Client: How does a binder hold a site that mixes greasy side chains, charged residues and exposed loop backbone? The target is a Streptomyces carrier domain-containing protein: MINVRERLLEVLGAKFRIPADHVNDEATLKELDMDSLALVEFTLTVEEEYGATLDEDEVATLNVGQILARITEQVGEGAQ

The starting nanobody is: DVQLVESGGGSVQAGGSLRLSCAASGKVSDILMVGWFRQAPGKEREGVAAGLSDLTLIYYADSVKGRFTVSLDNAENTVYLQMNSLKPEDTALYYCAASPILTKKLFNEEKWDYWGQGTQVTVSS

A model of the two together, with the target as the first chain:
């Protein structure tokens, strides 16, 4: 089975060619060398791979740890 | 595809305990979410416990909180439901469920892609 972090590392590696050993919670996507087009592609990929929604403007300023938290907090929105 | 097989159901007296197992096979590396549901006779299927497959975030139905616990053997791709202090109202067919994506409505059965066939739990007074 896969967790939220493991899937993010697979996305960054496979689709954006960012090695897993370059990724830490304090790194922003901009520091991982992603430009504006890559950020758009990233938010679309997250929606496809997780069913999670990210704001492109917000994602441009978030670090990896914050992105993981944004994805994880969408679990159970509207849970009864 | 993912296949789920439940086991460990049976009959027990009120106050007793059972542990259900859900063995996953197939494309198990795609499973992001796991859940347990149950269906009592004449009732709709209801959520019991559900959340992330690494168990870092699990929600329980109010009727089972403090009595039921989800656990995982990740090496065996097996999810467990430990059921303690069982009551006659826990009598139901118990189902394991899985999803490859996050579900916003954890206890809505329509949001889950993969289902087992169920295992019967009967609690007598």
């Amino acid at each position: 089975m896969i967790n939220v972090r493991e899937r993010l590392l697979e996305v960054l590696g496979a689709k954006f060619r960012i090695p897993a050993d370059h990724v830490n919670d304090e790194a922003t996507l901009k520091e991982l060398d992603m430009d504006s087009l890559a950020l758009v592609e990233f938010t679309l990929t997250v929606e496809e791979e997780y069913g999670a929604t990210l704001d492109e403007d917000e994602v441009a300023t978030l670090n990896v740890g914050q992105i993981l938290a944004r994805i994880t907090e969408q679990v159970g929105e509207g849970a009864q | 595809d993912v296949q789920l097989v439940e086991s460990g159901g049976g009959s027990v007296q009120a106050g007793g305990s059972l542990r259900l197992s859900c063995a996953a096979s197939g494309k198990v590396s795609d499973i992001l979410m796991v859940g347990w549901f149950r269906q009592a006779p004449g009732k709709e299927r209801e959520g019991v416990a559900a959340g992330l497959s690494d168990l870092t975030l699990i929600y329980y139905a109010d009727s089972v909180k403090g009595r039921f616990t989800v656990s995982l053997d990740n090496a065996e791709n097996t999810v467990y439901l430990q059921m303690n202090s069982l009551k006659p109202e826990d009598t139901a067919l118990y189902y394991c469920a899985a999803s490859p994506i996050l579900t916003k409505k954890l206890f809505n059965e329509e949001k889950w892609d993969y289902w087992g066939q169920g295992t019967q739990v009967t609690v007598s007074s």

Consultant: It must cover the nonpolar surface while leaving polar groups a partner or access to water. All structures and outcomes here are computed, with no measurement behind them. Both chains are numbered sequentially, without an antibody scheme, and the template is the best design so far.

Client: In CDR1, the binder's D30 hydrogen-bonds through its backbone to target R7. True or false: D30R would favor binding.

Consultant: True, as predicted, and it becomes the template. Arginine keeps the same backbone bond, so the contacts don't explain the gain.

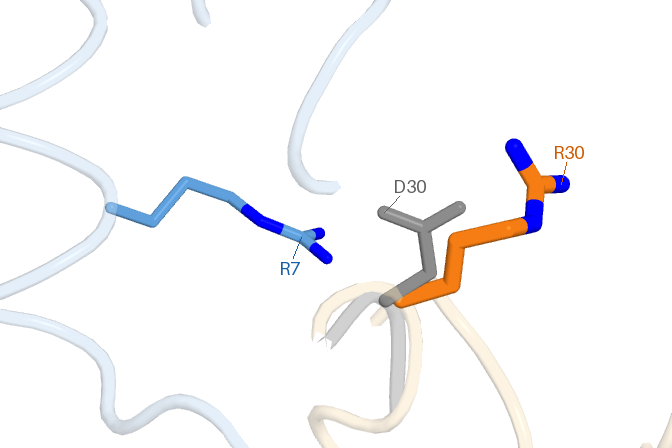
D30R beside target R7, with the old side chain gray, the new one orange and the target blue. These views use one predicted model apiece and draw its polar contacts as dashes; the text goes by what most predictions agree on, which may be fewer bonds.

Client: Binder L32 rests against target I2, N3, V4, R7 and Y50. Would L32Q bind less well than the template?

Consultant: Yes, far less well in the prediction, with no reliable pose. Glutamine's polar amide probably suits this largely nonpolar niche poorly.

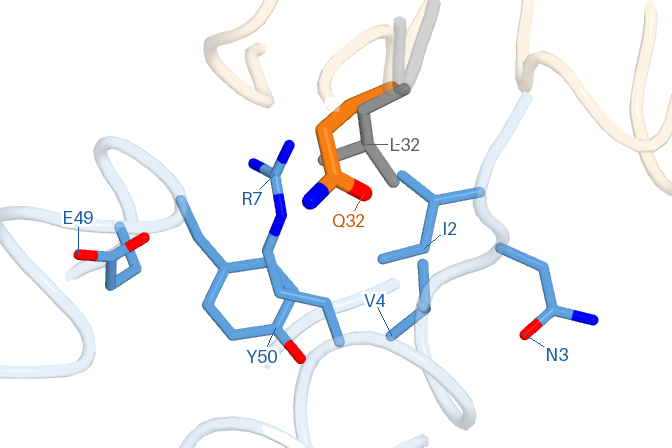
L32Q laid onto the template's pose, with target I2, N3, V4, R7, E49 and Y50.

Client: Binder M33 touches target V75. Could M33V cost some grip?

Consultant: Yes, the modelled grip loosens. Valine makes no lasting contact, probably being too short. Binder R30 also gains a salt bridge to target E49 but sits near the like-charged R7.

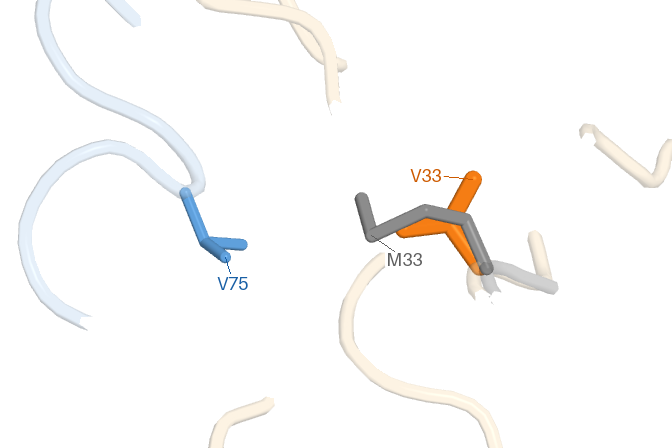
M33V with target V75.

Client: In CDR2, binder D54 lies against target N3. Tell me what D54A does to affinity.

Consultant: It sharply lowers predicted affinity, and the binder's placement becomes uncertain. Alanine may lack the polarity this spot needs.

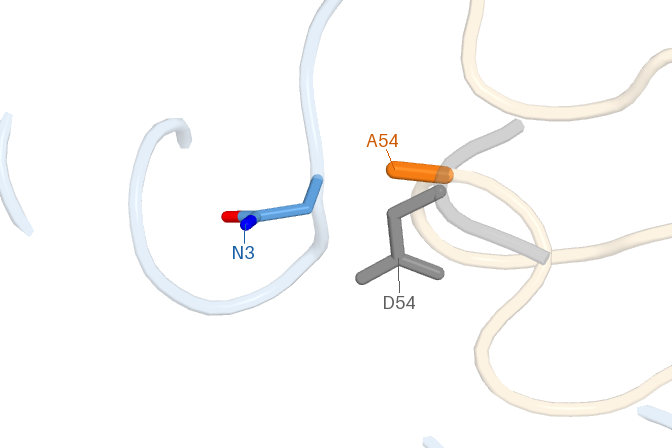
D54A laid onto the template's pose, with target N3.

Client: Binder V28 grazes target M1, and D54 meets target N3. Does V28I with D54L reduce affinity?

Consultant: Yes, computed affinity falls steeply, and no dependable pose emerges. The substitutions aren't separated, but D54A suggests that losing aspartate could suffice.

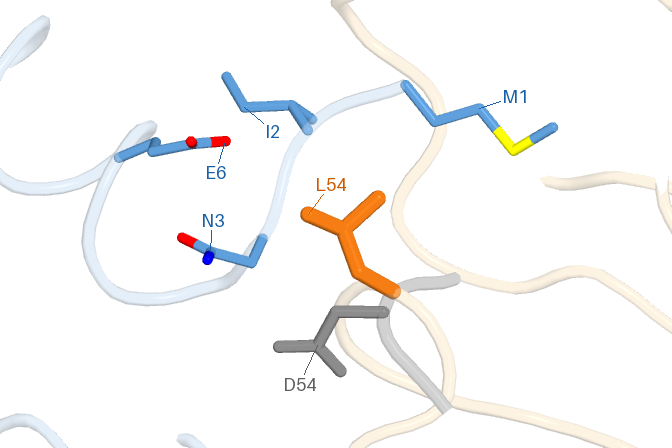
D54L laid onto the template's pose, with target M1, I2, N3 and E6.

Client: Binder L32 sits in its niche around target V4, while the backbone of P100, in CDR3, bonds to target R7. True or false: L32V with P100A would favor binding.

Consultant: False; the pair is predicted to disfavor it strongly, leaving no convincing pose. Valine may underfill the niche, or alanine may loosen the loop.

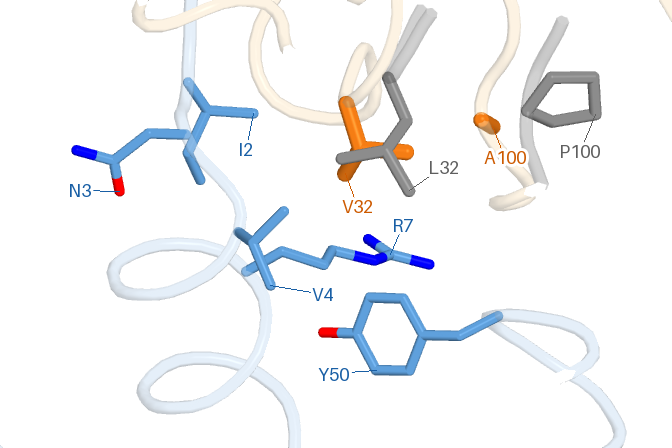
L32V and P100A with target I2, N3, V4, R7 and Y50.

Client: Binder I31 touches target M1 and pairs backbones with I2. Would I31Y bind less well?

Consultant: Yes, much less well in the model. Tyrosine still touches M1, but the I2 bond disappears, while binder S29 gains a backbone bond to target R7. The bulky ring may displace the loop.

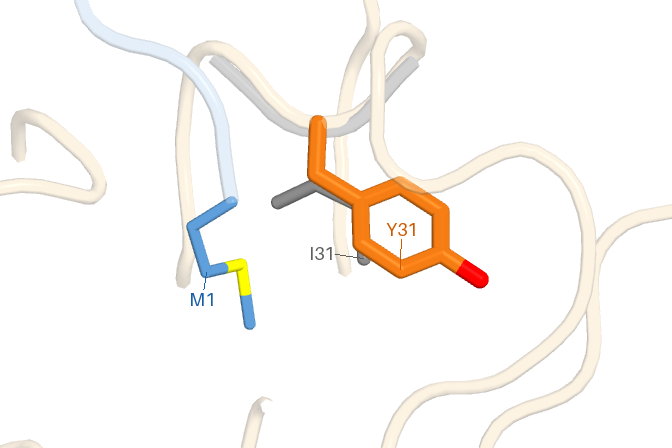
I31Y with target M1.

Client: Binder L102 pairs backbones with target Y50 and contacts Y50, I71 and V75. Could L102I weaken the grip?

Consultant: No, the predicted grip tightens, and this design becomes the template. Isoleucine keeps the backbone bond and lies against target A52, Q74 and V75. Its earlier branching may fit that surface better.

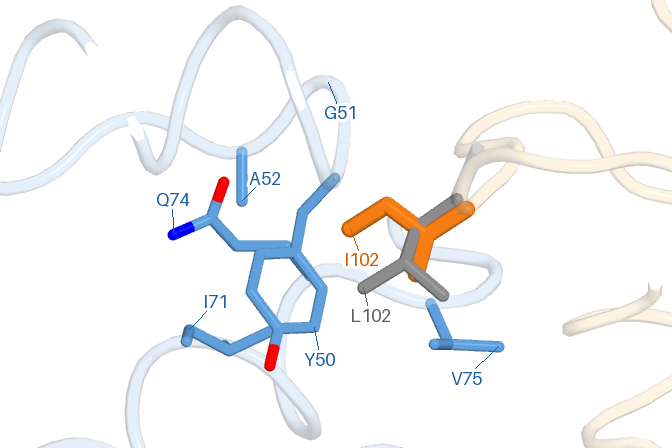
L102I with target Y50, G51, A52, I71, Q74 and V75.

Client: Binder I101 covers target Y50 and G51. What does I101F do to affinity?

Consultant: It leaves predicted affinity about unchanged, so the template stands. Phenylalanine meets target E49 and Y50, and binder K104 gains a backbone bond to target Q74. One hydrophobic group apparently replaces another adequately.

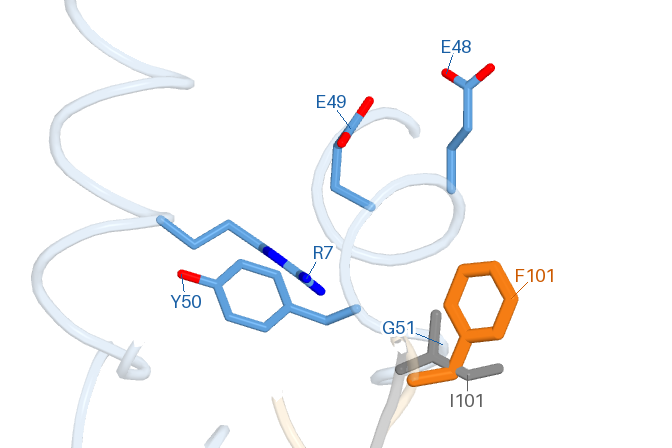
I101F with target R7, E48, E49, Y50 and G51.

Client: Binder L52 spans target V4 and V75. Does L52V reduce affinity?

Consultant: Yes, the expected drop is large. Valine keeps V75 but loses V4, suggesting that bridging them takes leucine's reach.

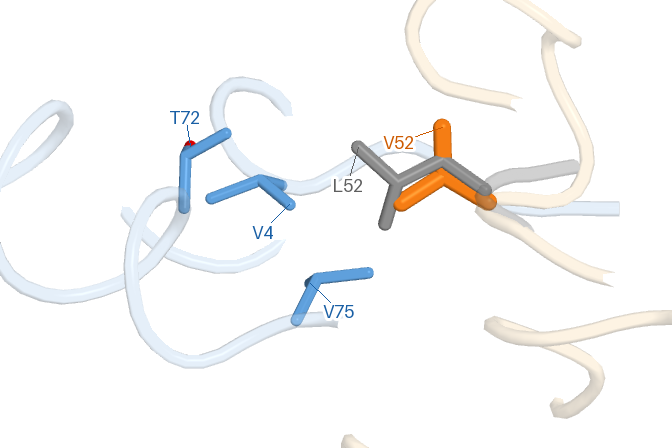
L52V with target V4, T72 and V75.

Client: Binder L106 leans on target V75 and G76. True or false: L106M would favor binding.

Consultant: False; modelled binding is far worse, with no trustworthy pose. Methionine is also nonpolar, so leucine's branched, less flexible shape may matter.

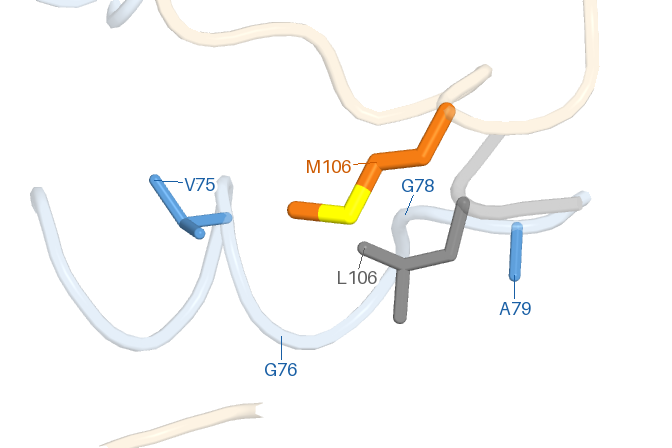
L106M with target V75, G76, G78 and A79.

Client: Binder I101 contacts target Y50 and G51; binder K104 touches target Q74 and pairs backbones with E77 and G78. Would I101L with K104T bind less well?

Consultant: No, about as well by prediction, and the template stays. Leucine retains Y50 and threonine retains Q74. The backbone bonds vanish, so they may contribute little, unless the substitutions offset each other.

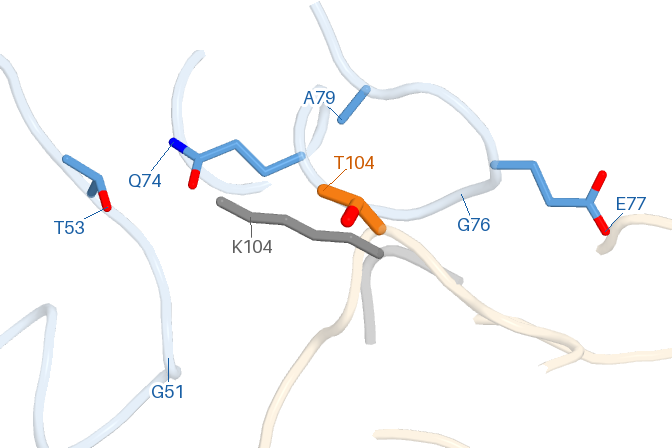
K104T with target G51, T53, Q74, G76, E77 and A79.

Client: Binder L57 touches target V75, while binder K105 has no stable contact. Could L57K with K105R cost some grip?

Consultant: No, the computed grip tightens, and both enter the template. Lysine still touches V75 and hydrogen-bonds to the backbone of target T72, E73 and V75; arginine reaches target G78. Lysine's amine plausibly suits the carbonyls at this helix end, though neither substitution can be credited alone.

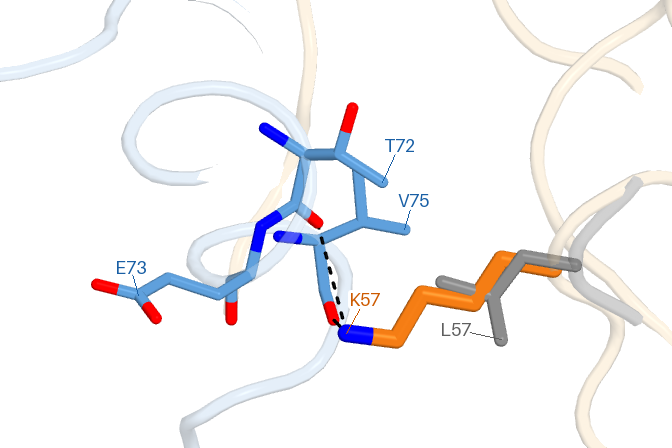
L57K with target T72, E73 and V75.

Client: Binder S29 brushes target M1 and I2, and binder I101 covers target Y50 and G51. Tell me what S29I with I101S does to affinity.

Consultant: It greatly lowers predicted affinity. I29 remains peripheral and S101 only skims target R7, Y50 and G51, although binder K104 gains a backbone bond to target A79. Lost hydrophobic cover at 101 is a likely cause, but S29I may contribute.

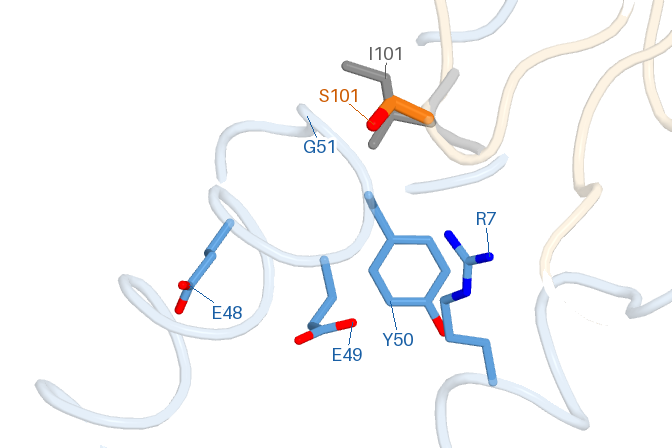
I101S with target R7, E48, E49, Y50 and G51.

Client: Binder P100 bonds through its backbone to target R7. Does P100T reduce affinity?

Consultant: No, modelled affinity is about the same, and the template keeps proline. The bond survives, presumably because it needs no particular side chain, and binder V34 now touches target M1.

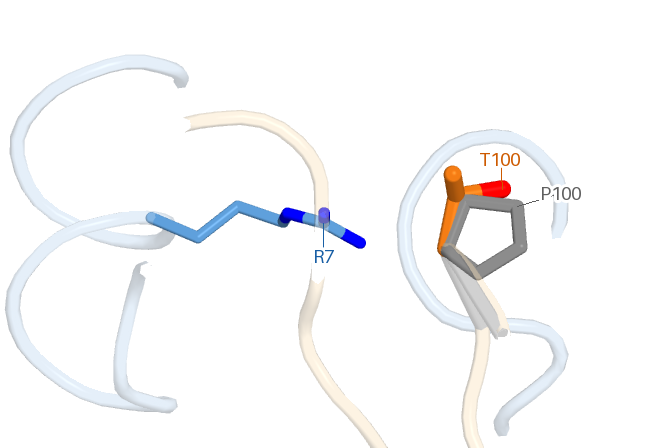
P100T with target R7.

Client: Binder Y59 hydrogen-bonds to the backbone of target V75 and rests on G76. True or false: Y59W would favor binding.

Consultant: False; it is predicted to disfavor it. Tryptophan touches both but loses the bond, probably for want of tyrosine's hydroxyl. Binder K57 gives up target V75 while settling against T72, and binder K104 loses its contact with target Q74.

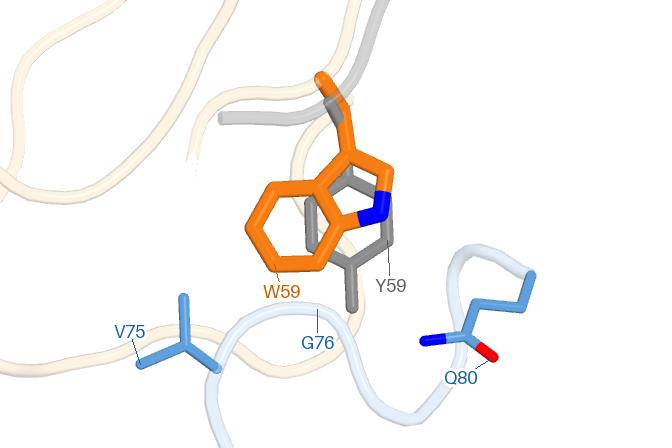
Y59W with target V75, G76 and Q80.

Client: Binder I102 pairs backbones with target Y50 and contacts A52, Q74 and V75; binder T103 pairs backbones with target G76. Would I102Y with T103L bind less well?

Consultant: Yes, far less well by prediction, with no settled pose. Tyrosine may crowd the site, or leucine may disturb the loop; their effects can't be separated.

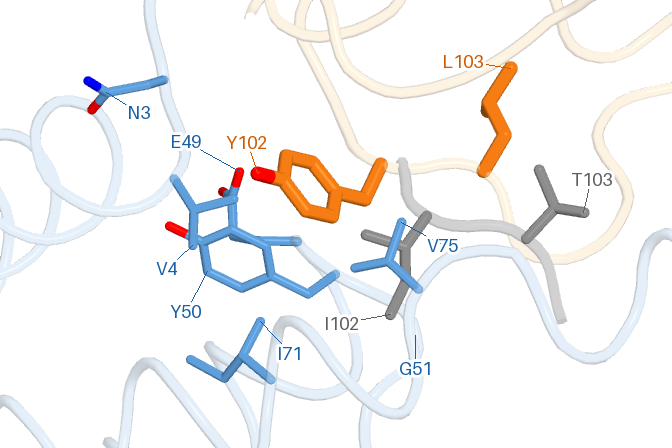
I102Y and T103L with target N3, V4, E49, Y50, G51, I71 and V75.

Client: Which design is best overall?

Consultant: The one carrying D30R, L57K, L102I and K105R, predicted to bind far better than the start, with a confidently modelled interface: DVQLVESGGGSVQAGGSLRLSCAASGKVSRILMVGWFRQAPGKEREGVAAGLSDLTKIYYADSVKGRFTVSLDNAENTVYLQMNSLKPEDTALYYCAASPIITKRLFNEEKWDYWGQGTQVTVSS

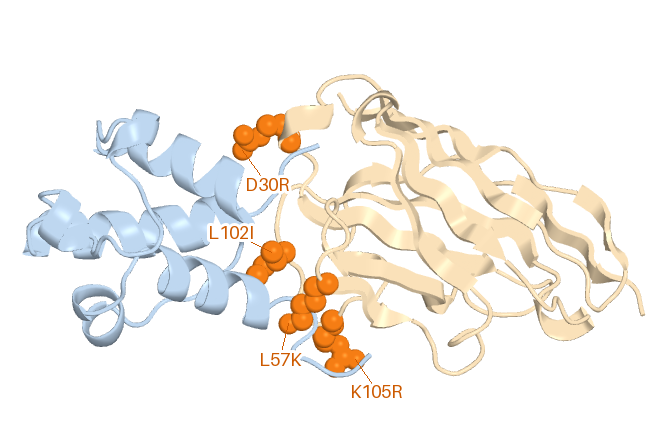
The final complex, with the target pale blue, the binder pale orange and the changed side chains as orange spheres.

Client: So what does this target want from a binder?

Consultant: The predictions favor closely fitted nonpolar side chains around target M1, V4, Y50 and V75. On the binder, that means I31, L32, M33, L52, I102 and L106, plus a sizeable hydrophobic residue at 101, where shape seems less critical.

Around these, they favor the binder's D54 beside target N3, and its K57 and Y59 bonding to the target backbone near V75. The binder's R30 is favored for unclear reasons, and K57 and R105 are supported only as a pair. Binder positions 31, 102 and 103 pair backbone with backbone, while 100 and 104 appear more tolerant.

They argue against shortening the binder's 33 or 52, making 32 polar, replacing D54 with a nonpolar residue, or putting larger rings at 31 or 59. Even methionine for leucine at 106 is disfavored, suggesting that shape matters here as well as hydrophobicity.